Substitutions in a nanobody against an HPr family phosphocarrier protein

The target, an HPr family phosphocarrier protein from Lentisphaerota: MASKTVTIQNPHGIHVRPAMLIVKATQGYSGTITVCRPGETEINLNSALALMALALRLGDTVTVCVNGPDEKQKCNEISELIASKFDFPDT

The starting nanobody, numbered sequentially along its chain: QVQLQESGGGLVQAGGSLRLSCAASGRSFSFYDMGWFRQAPGKEREFVATISSSGSSTYYTDSVKGRFTISRDNAKNTVYLQMNSLKPDDTAVYYCAALVAGGPISRSPEDAVYWGQGTQVTVSS

The two are predicted to dock like this:
């Protein structure tokens, strides 16, 4: 199991487009990928709607957990994507 | 965060060749599919070519098939577009893009997470 905590850097937070891109990046991975706010229950990162329900905004922190093949590498990749500036510029 | 910088654009005569390069900075270059898109004045940005994150699969828009070749060097964090037999209709600003890799190789600008600044290609008749 690998985990990493990141801070949301996207100016408009994790709205529908970032959520869909993040979930797309989890497709085809044979293990599990979950996220949670500090102190909250994990959600599986396979649903854009579930991710949007977290209402992650600029400056919020979230913990990514990966359990499966190459979990450290996958955890780093997903964490970096979650912390991306998707609304850059005119998106 | 991945930052993209295109180079190699310029003025060339019809029938000529250019090679575009896109240097990527950041830790996760090999995580992304890479693509080239182009935008002519007054037109929407259109797909040109995409190469999978491993480099094993490539796709081209029909108008450039057989003339353009996309390649990547993951050791150098660089993607290339070799453009041969250039036509005036190829005149555009060419953009490099990092696209989310998942499932089938993407050909959509909606899957781009990062964009370069663009490089002008002008093909004179």
């Amino acid at each position: 199991m690998a985990s990493k905590t990141v801070t949301i850097q996207n100016p408009h937070g994790i709205h529908v487009r970032p959520a869909m891109l993040i979930v797309k990046a989890t497709q085809g991975y044979s293990g599990t990928i979950t996220v949670c706010r500090p102190g909250e229950t994990e959600i599986n990162l396979n649903s854009a709607l579930a991710l949007m329900a977290l209402a992650l905004r600029l400056g919020d922190t979230v913990t990514v957990c990966v359990n499966g093949p190459d979990e450290k590498q996958k955890c780093n990749e997903i964490s970096e994507l979650i912390a991306s500036k998707f609304d850059f510029p005119d998106t | 965060q991945v930052q993209l910088q295109e180079s190699g654009g310029g003025l060339v005569q019809a029938g000529g060749s250019l090679r575009l390069s896109c240097a990527a900075s950041g830790r996760s270059f090999s995580f992304y599919d890479m693509g080239w898109f182009r935008q002519a004045p007054g037109k929407e940005r259109e797909f040109v070519a995409t190469i999978s994150s491993s480099g094993s699969s490539t796709y081209y828009t029909d108008s450039v098939k057989g003339r353009f070749t996309i390649s990547r060097d993951n050791a150098k964090n660089t993607v290339y577009l070799q453009m041969n037999s250039l036509k005036p209709d190829d005149t555009a600003v060419y953009y490099c893009a990092a696209l989310v890799a998942g499932g089938p190789i993407s050909r959509s600008p909606e899957d781009a997470v990062y964009w370069g600044q663009g490089t002008q290609v002008t093909v004179s008749s």

All structures and binding effects here were computed, not measured, and may be mistaken.

The first mutant, Tyr32→Leu in the nanobody's CDR1, was predicted to bind worse than the starting design, the initial reference. Tyr32 had only grazed the target's Leu81, yet with leucine the complex could not be placed reliably. The ring or its hydroxyl may have mattered more than that light contact suggested.

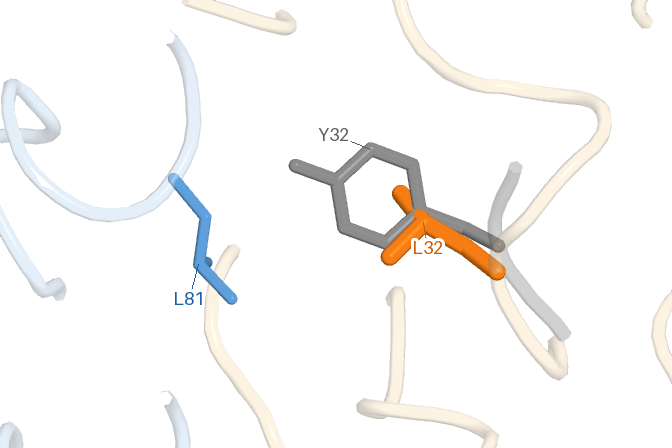
Tyr32→Leu beside target Leu81, with the old side chain gray, the new one orange and target residues blue. Each close-up shows one of several predicted models, with close polar atoms joined by dashes; the text counts only contacts that most of the models share.

Gly102→Glu, in CDR3, came out behind in the prediction. The glycine had brushed the target's Lys24 and Gln27, whereas glutamate rested against Gln27 and formed no salt bridge with the lysine. The added contact may not have repaid the loss of glycine's backbone freedom.

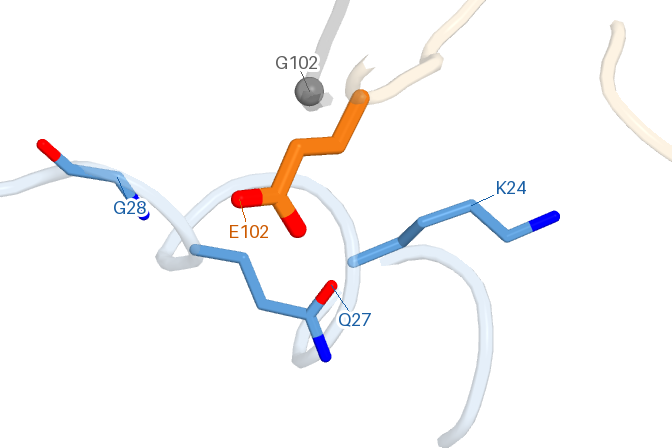
Gly102→Glu with target Lys24, Gln27 and Gly28.

Ala101→Ser and Pro104→Asp, made together in CDR3, were predicted to improve binding, and this mutant became the reference. Serine kept alanine's faint contact with the target's Lys24 and Ala25, and neither residue at 104 engaged the target steadily. The contacts did not explain the gain, and neither substitution could be credited alone.

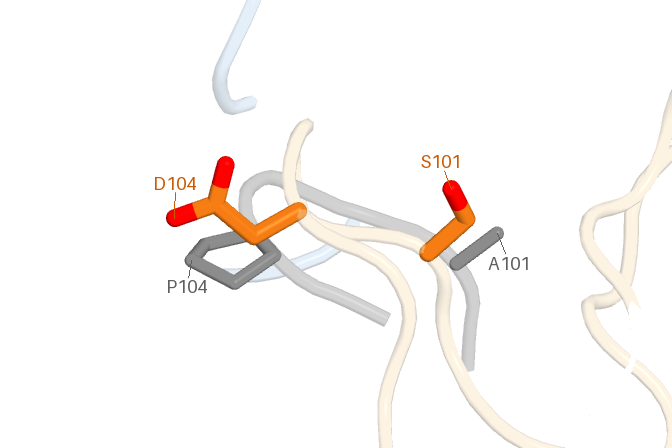
Ala101→Ser and Pro104→Asp, with no target residue near enough to draw.

Arg27→Leu in CDR1 was expected to enhance affinity and was carried forward. Both side chains only skimmed the target's Glu80, but the backbone of the nanobody's Ser28 gained a hydrogen bond to that glutamate while the backbone of Gln1 lost one. Leucine may have acted indirectly, by settling the loop against the helix bearing Glu80.

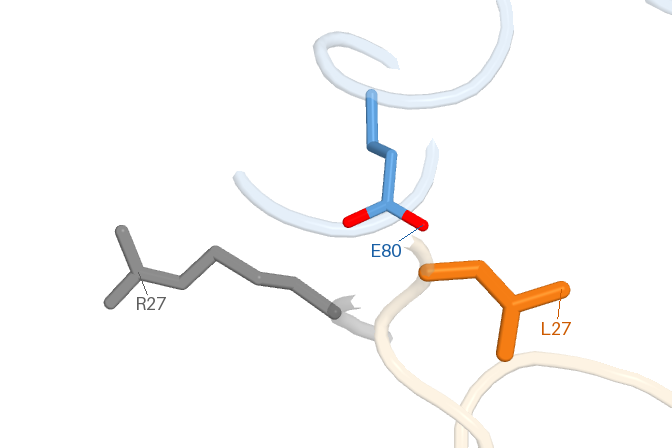
Arg27→Leu near target Glu80, with the old binder overlaid on the new pose.

Gly102→Val was predicted to impair binding severely. In the current reference, the glycine backbone hydrogen-bonded to the target's Lys24. Valine replaced that bond with packing against the lysine, and the backbone bond from framework Trp115 to the target's Asp87 also disappeared. A branched side chain probably restricted how the loop could bend.

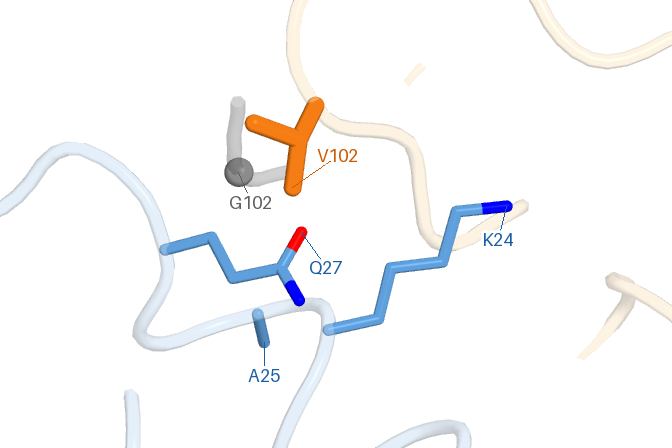
Gly102→Val with target Lys24, Ala25 and Gln27.

With Gly102→Trp, the prediction again fell far behind the reference. Tryptophan lay against the target's Gln27 and Gly28 and hydrogen-bonded to the Gln27 backbone, but the same bonds to Lys24 and Asp87 were lost. Acidic, branched and aromatic replacements had all fared worse, suggesting that the loop needed a shape best allowed by glycine.

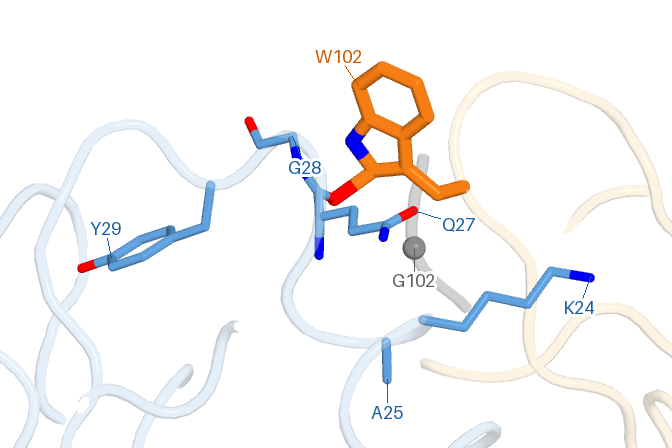
Gly102→Trp with target Lys24, Ala25, Gln27, Gly28 and Tyr29.

Ser28→Thr in CDR1 came out ahead in the prediction and became the reference. Like serine, threonine hydrogen-bonded to the target's Glu80 through both backbone and hydroxyl, a good match for a carboxylate. The contacts were unchanged, though the extra methyl may have helped hold the hydroxyl in position.

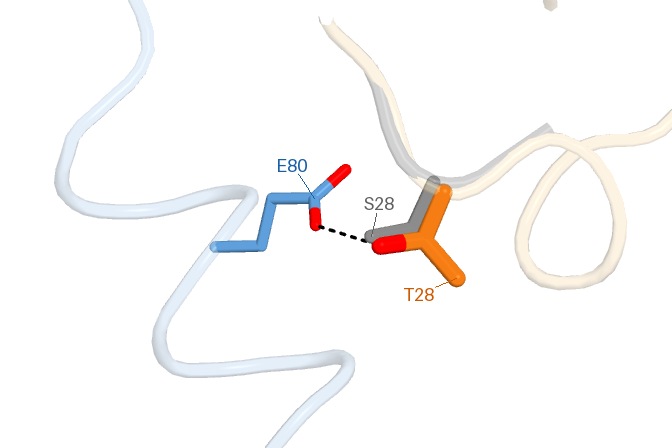
Ser28→Thr beside target Glu80.

The CDR3 pair Val100→Ala and Asp111→Ala was predicted to be harmless but no improvement, so it was not kept. Valine had covered the target's Leu21, Lys24, Ala25 and Leu81, while alanine retained the Leu21 packing and added a backbone bond to Lys24. Residue 111 went from leaning on Lys24 to grazing Leu21. New hydrogen bonds from the nanobody's Ser101 to the target's Ala25 backbone and Glu77 may have offset the lost packing.

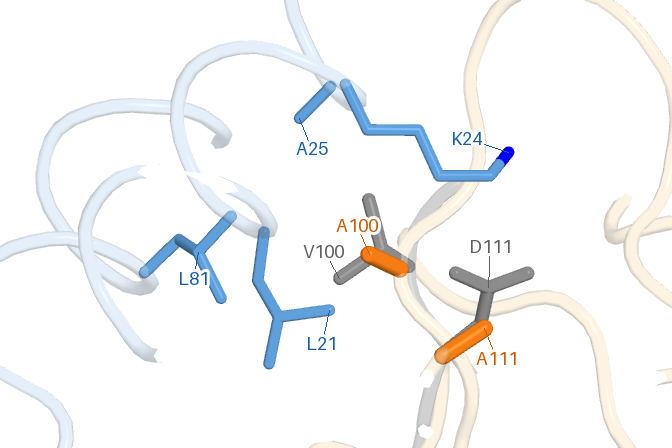
Val100→Ala and Asp111→Ala with target Leu21, Lys24, Ala25 and Leu81.

Combining Thr28→Asn with Tyr32→Lys was expected to reduce affinity sharply. Both original residues hydrogen-bonded to the target's Glu80 in the reference, and the mutant gave no dependable binding geometry. A lysine offered to this acidic site was not enough to sustain the interface, although the damage could not be apportioned between the substitutions.

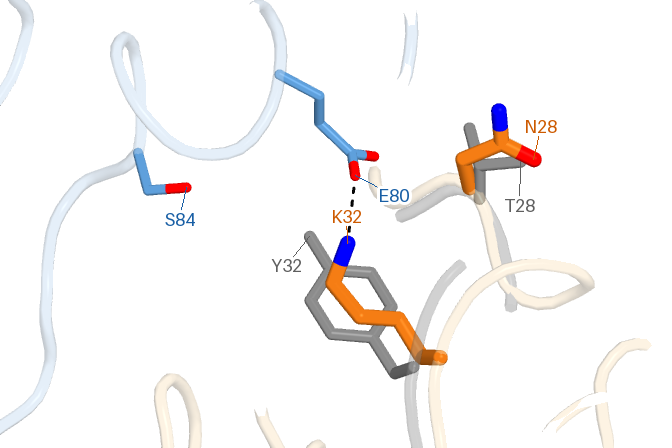
Thr28→Asn and Tyr32→Lys with target Glu80 and Ser84.

Thr28→Lys on its own was predicted to bind much worse. The backbone bond to the target's Glu80 survived, but the side-chain bond went and no salt bridge replaced it. In CDR3, Gly102 and Asp104 also lost their backbone bonds to the target's Lys24. The new side chain was probably too long and flexible to stand in for a close-held hydroxyl.

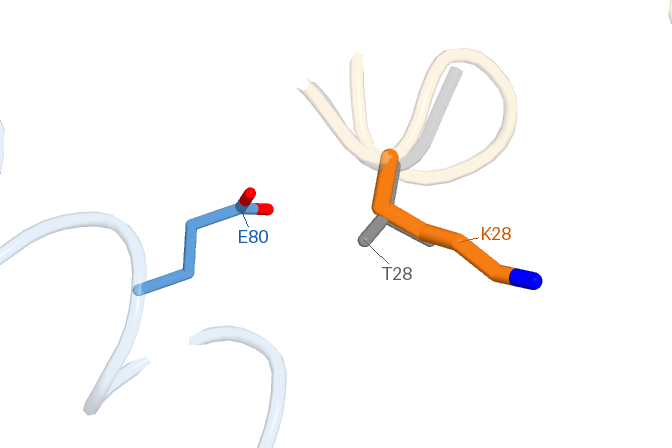
Thr28→Lys beside target Glu80.

The prediction for Thr28→Gly was strongly harmful too. Glycine made neither hydrogen bond to the target's Glu80, the nanobody's Tyr32 lost its bond there, and Phe31 slipped off Asn76 and Glu80. An Asp111 salt bridge to the target's Lys24 and Tyr114 packing against Ser84 did not compensate. A small hydroxyl-bearing residue at 28 thus seemed to organize the surrounding CDR1 contacts.

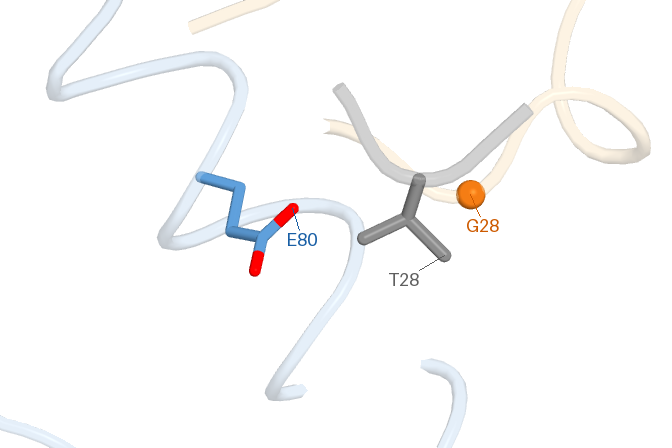
Thr28→Gly beside target Glu80.

Ala112→Tyr in CDR3 came out far behind in the prediction. Alanine had sat at the fringe of the target's Leu21, Asp87 and Phe88, and with tyrosine no trustworthy arrangement emerged. There may have been too little room for a ring.

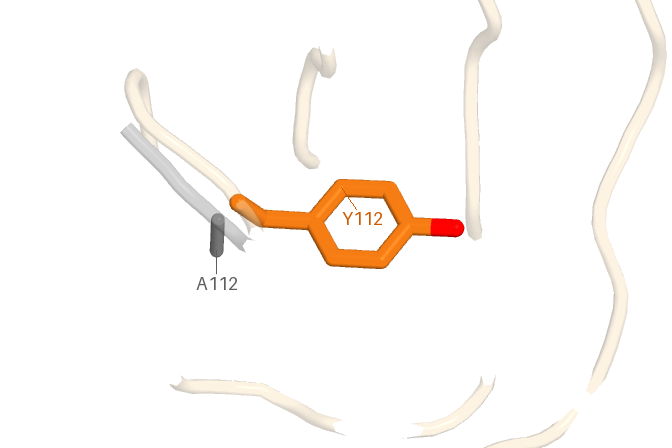
Ala112→Tyr, with no target residue near enough to draw.

Together, Phe31→His in CDR1 and Val100→Trp in CDR3 were predicted to impair binding greatly. Phe31 had lain along the target's Gln73, Asn76, Glu77 and Glu80, and Val100 on the largely nonpolar patch around Leu21 and Leu81. The mutant's placement was uncertain. A more polar ring at 31, excess bulk at 100, or both could have been responsible.

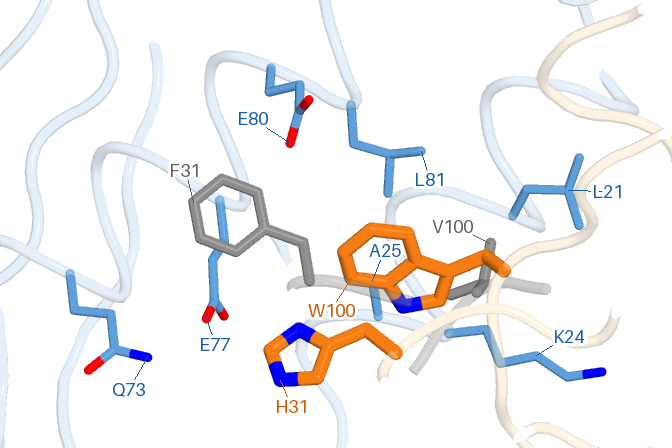
Phe31→His and Val100→Trp with target Leu21, Lys24, Ala25, Gln73, Glu77, Glu80 and Leu81.

Leu27→Glu was expected to reduce affinity substantially. Leucine's light contact with the target's Glu80 vanished, Thr28 lost its backbone bond to that residue, and Phe31 left Asn76 and Glu80. The nanobody's Gln1 instead bonded to Glu80 and the Lys85 backbone. Charge repulsion may have displaced CDR1, but since leucine had also outdone arginine, nonpolar character probably counted as well.

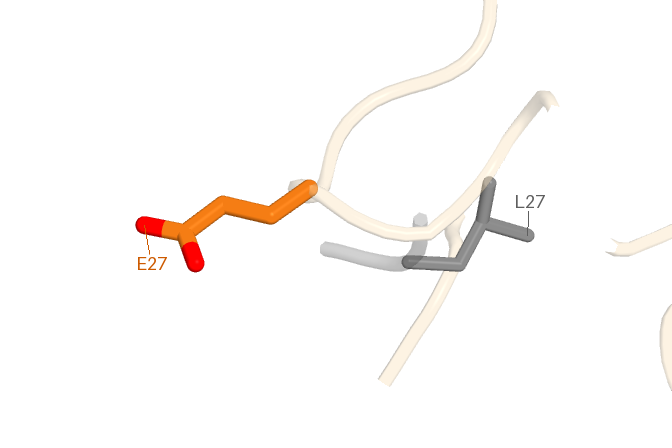
Leu27→Glu, with the old binder overlaid on the new pose and no target residue near enough to draw.

Glu110→Gly in CDR3 left predicted binding about level, and the reference stood. Glutamate had only brushed the target's Leu21, and glycine lay just as loosely by Arg17 and Leu21, so this side chain apparently contributed little.

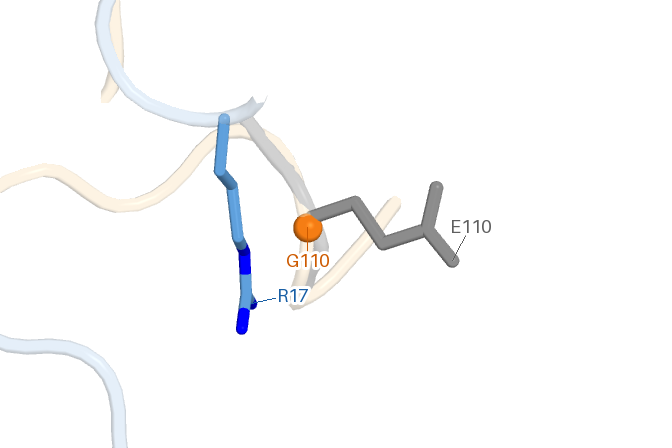
Gly replacing Glu110 near target Arg17.

Gly103→Asn was predicted to be neutral and was not adopted. Glycine's backbone bond to the backbone of the target's Gln27 gave way to packing against Gln27 and Gly28. The nanobody's Gly102 and Asp104 lost their bonds to the target's Lys24, while Asp111 gained a salt bridge to it, an apparently even trade.

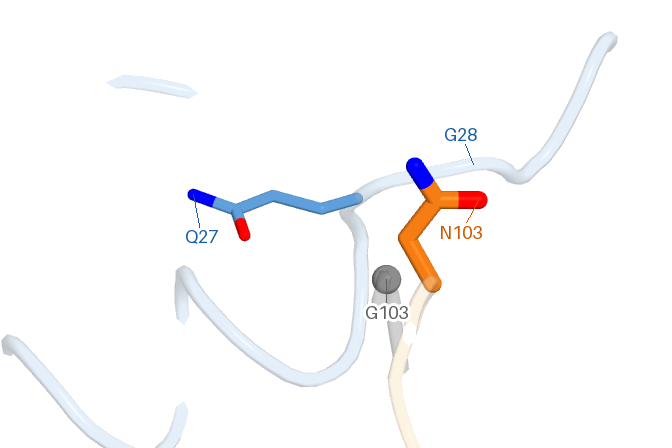
Gly103→Asn with target Gln27 and Gly28.

The best design carried Arg27→Leu, Ser28→Thr, Ala101→Ser and Pro104→Asp. It was predicted to bind far better than the start, with a confidently modelled interface.

Its sequence: QVQLQESGGGLVQAGGSLRLSCAASGLTFSFYDMGWFRQAPGKEREFVATISSSGSSTYYTDSVKGRFTISRDNAKNTVYLQMNSLKPDDTAVYYCAALVSGGDISRSPEDAVYWGQGTQVTVSS

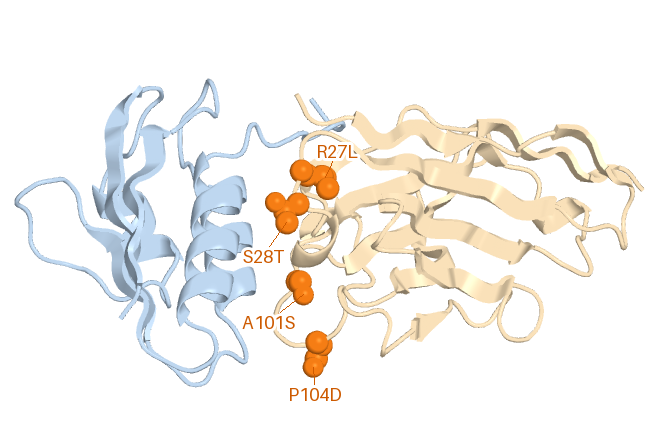
The final complex, with the target pale blue, the binder pale orange and side chains differing from the start as orange spheres.

For this target, the predictions favor a CDR1 built around the target's Glu80: a small hydroxyl at 28, preferably threonine, tyrosine at 32 as another hydrogen-bond donor, and nonpolar leucine at 27. Phe31 supplied a broad face against the same helix, though it was never changed alone.

In CDR3 they favor glycine at 102, within a stretch from 102 to 104 whose backbone bonded to the target's Lys24 and Gln27, and a small residue at 112. A compact nonpolar side chain at 100 suited the patch of Leu21, Ala25 and Leu81. The untested Val113, Tyr114 and Trp115 completed the modelled interface, with nonpolar contact to the target's Leu81, Phe86 and Pro89 and hydrogen bonds to Ser84 and Asp87. Positions 103 and 110 tolerated the changes tried, as did 100 and 111 as a pair of alanines. The predictions argue against a side chain at 102, bulk at 112, an acid at 27, and giving up the hydroxyl at 28 or the tyrosine at 32, even for a positive charge near Glu80.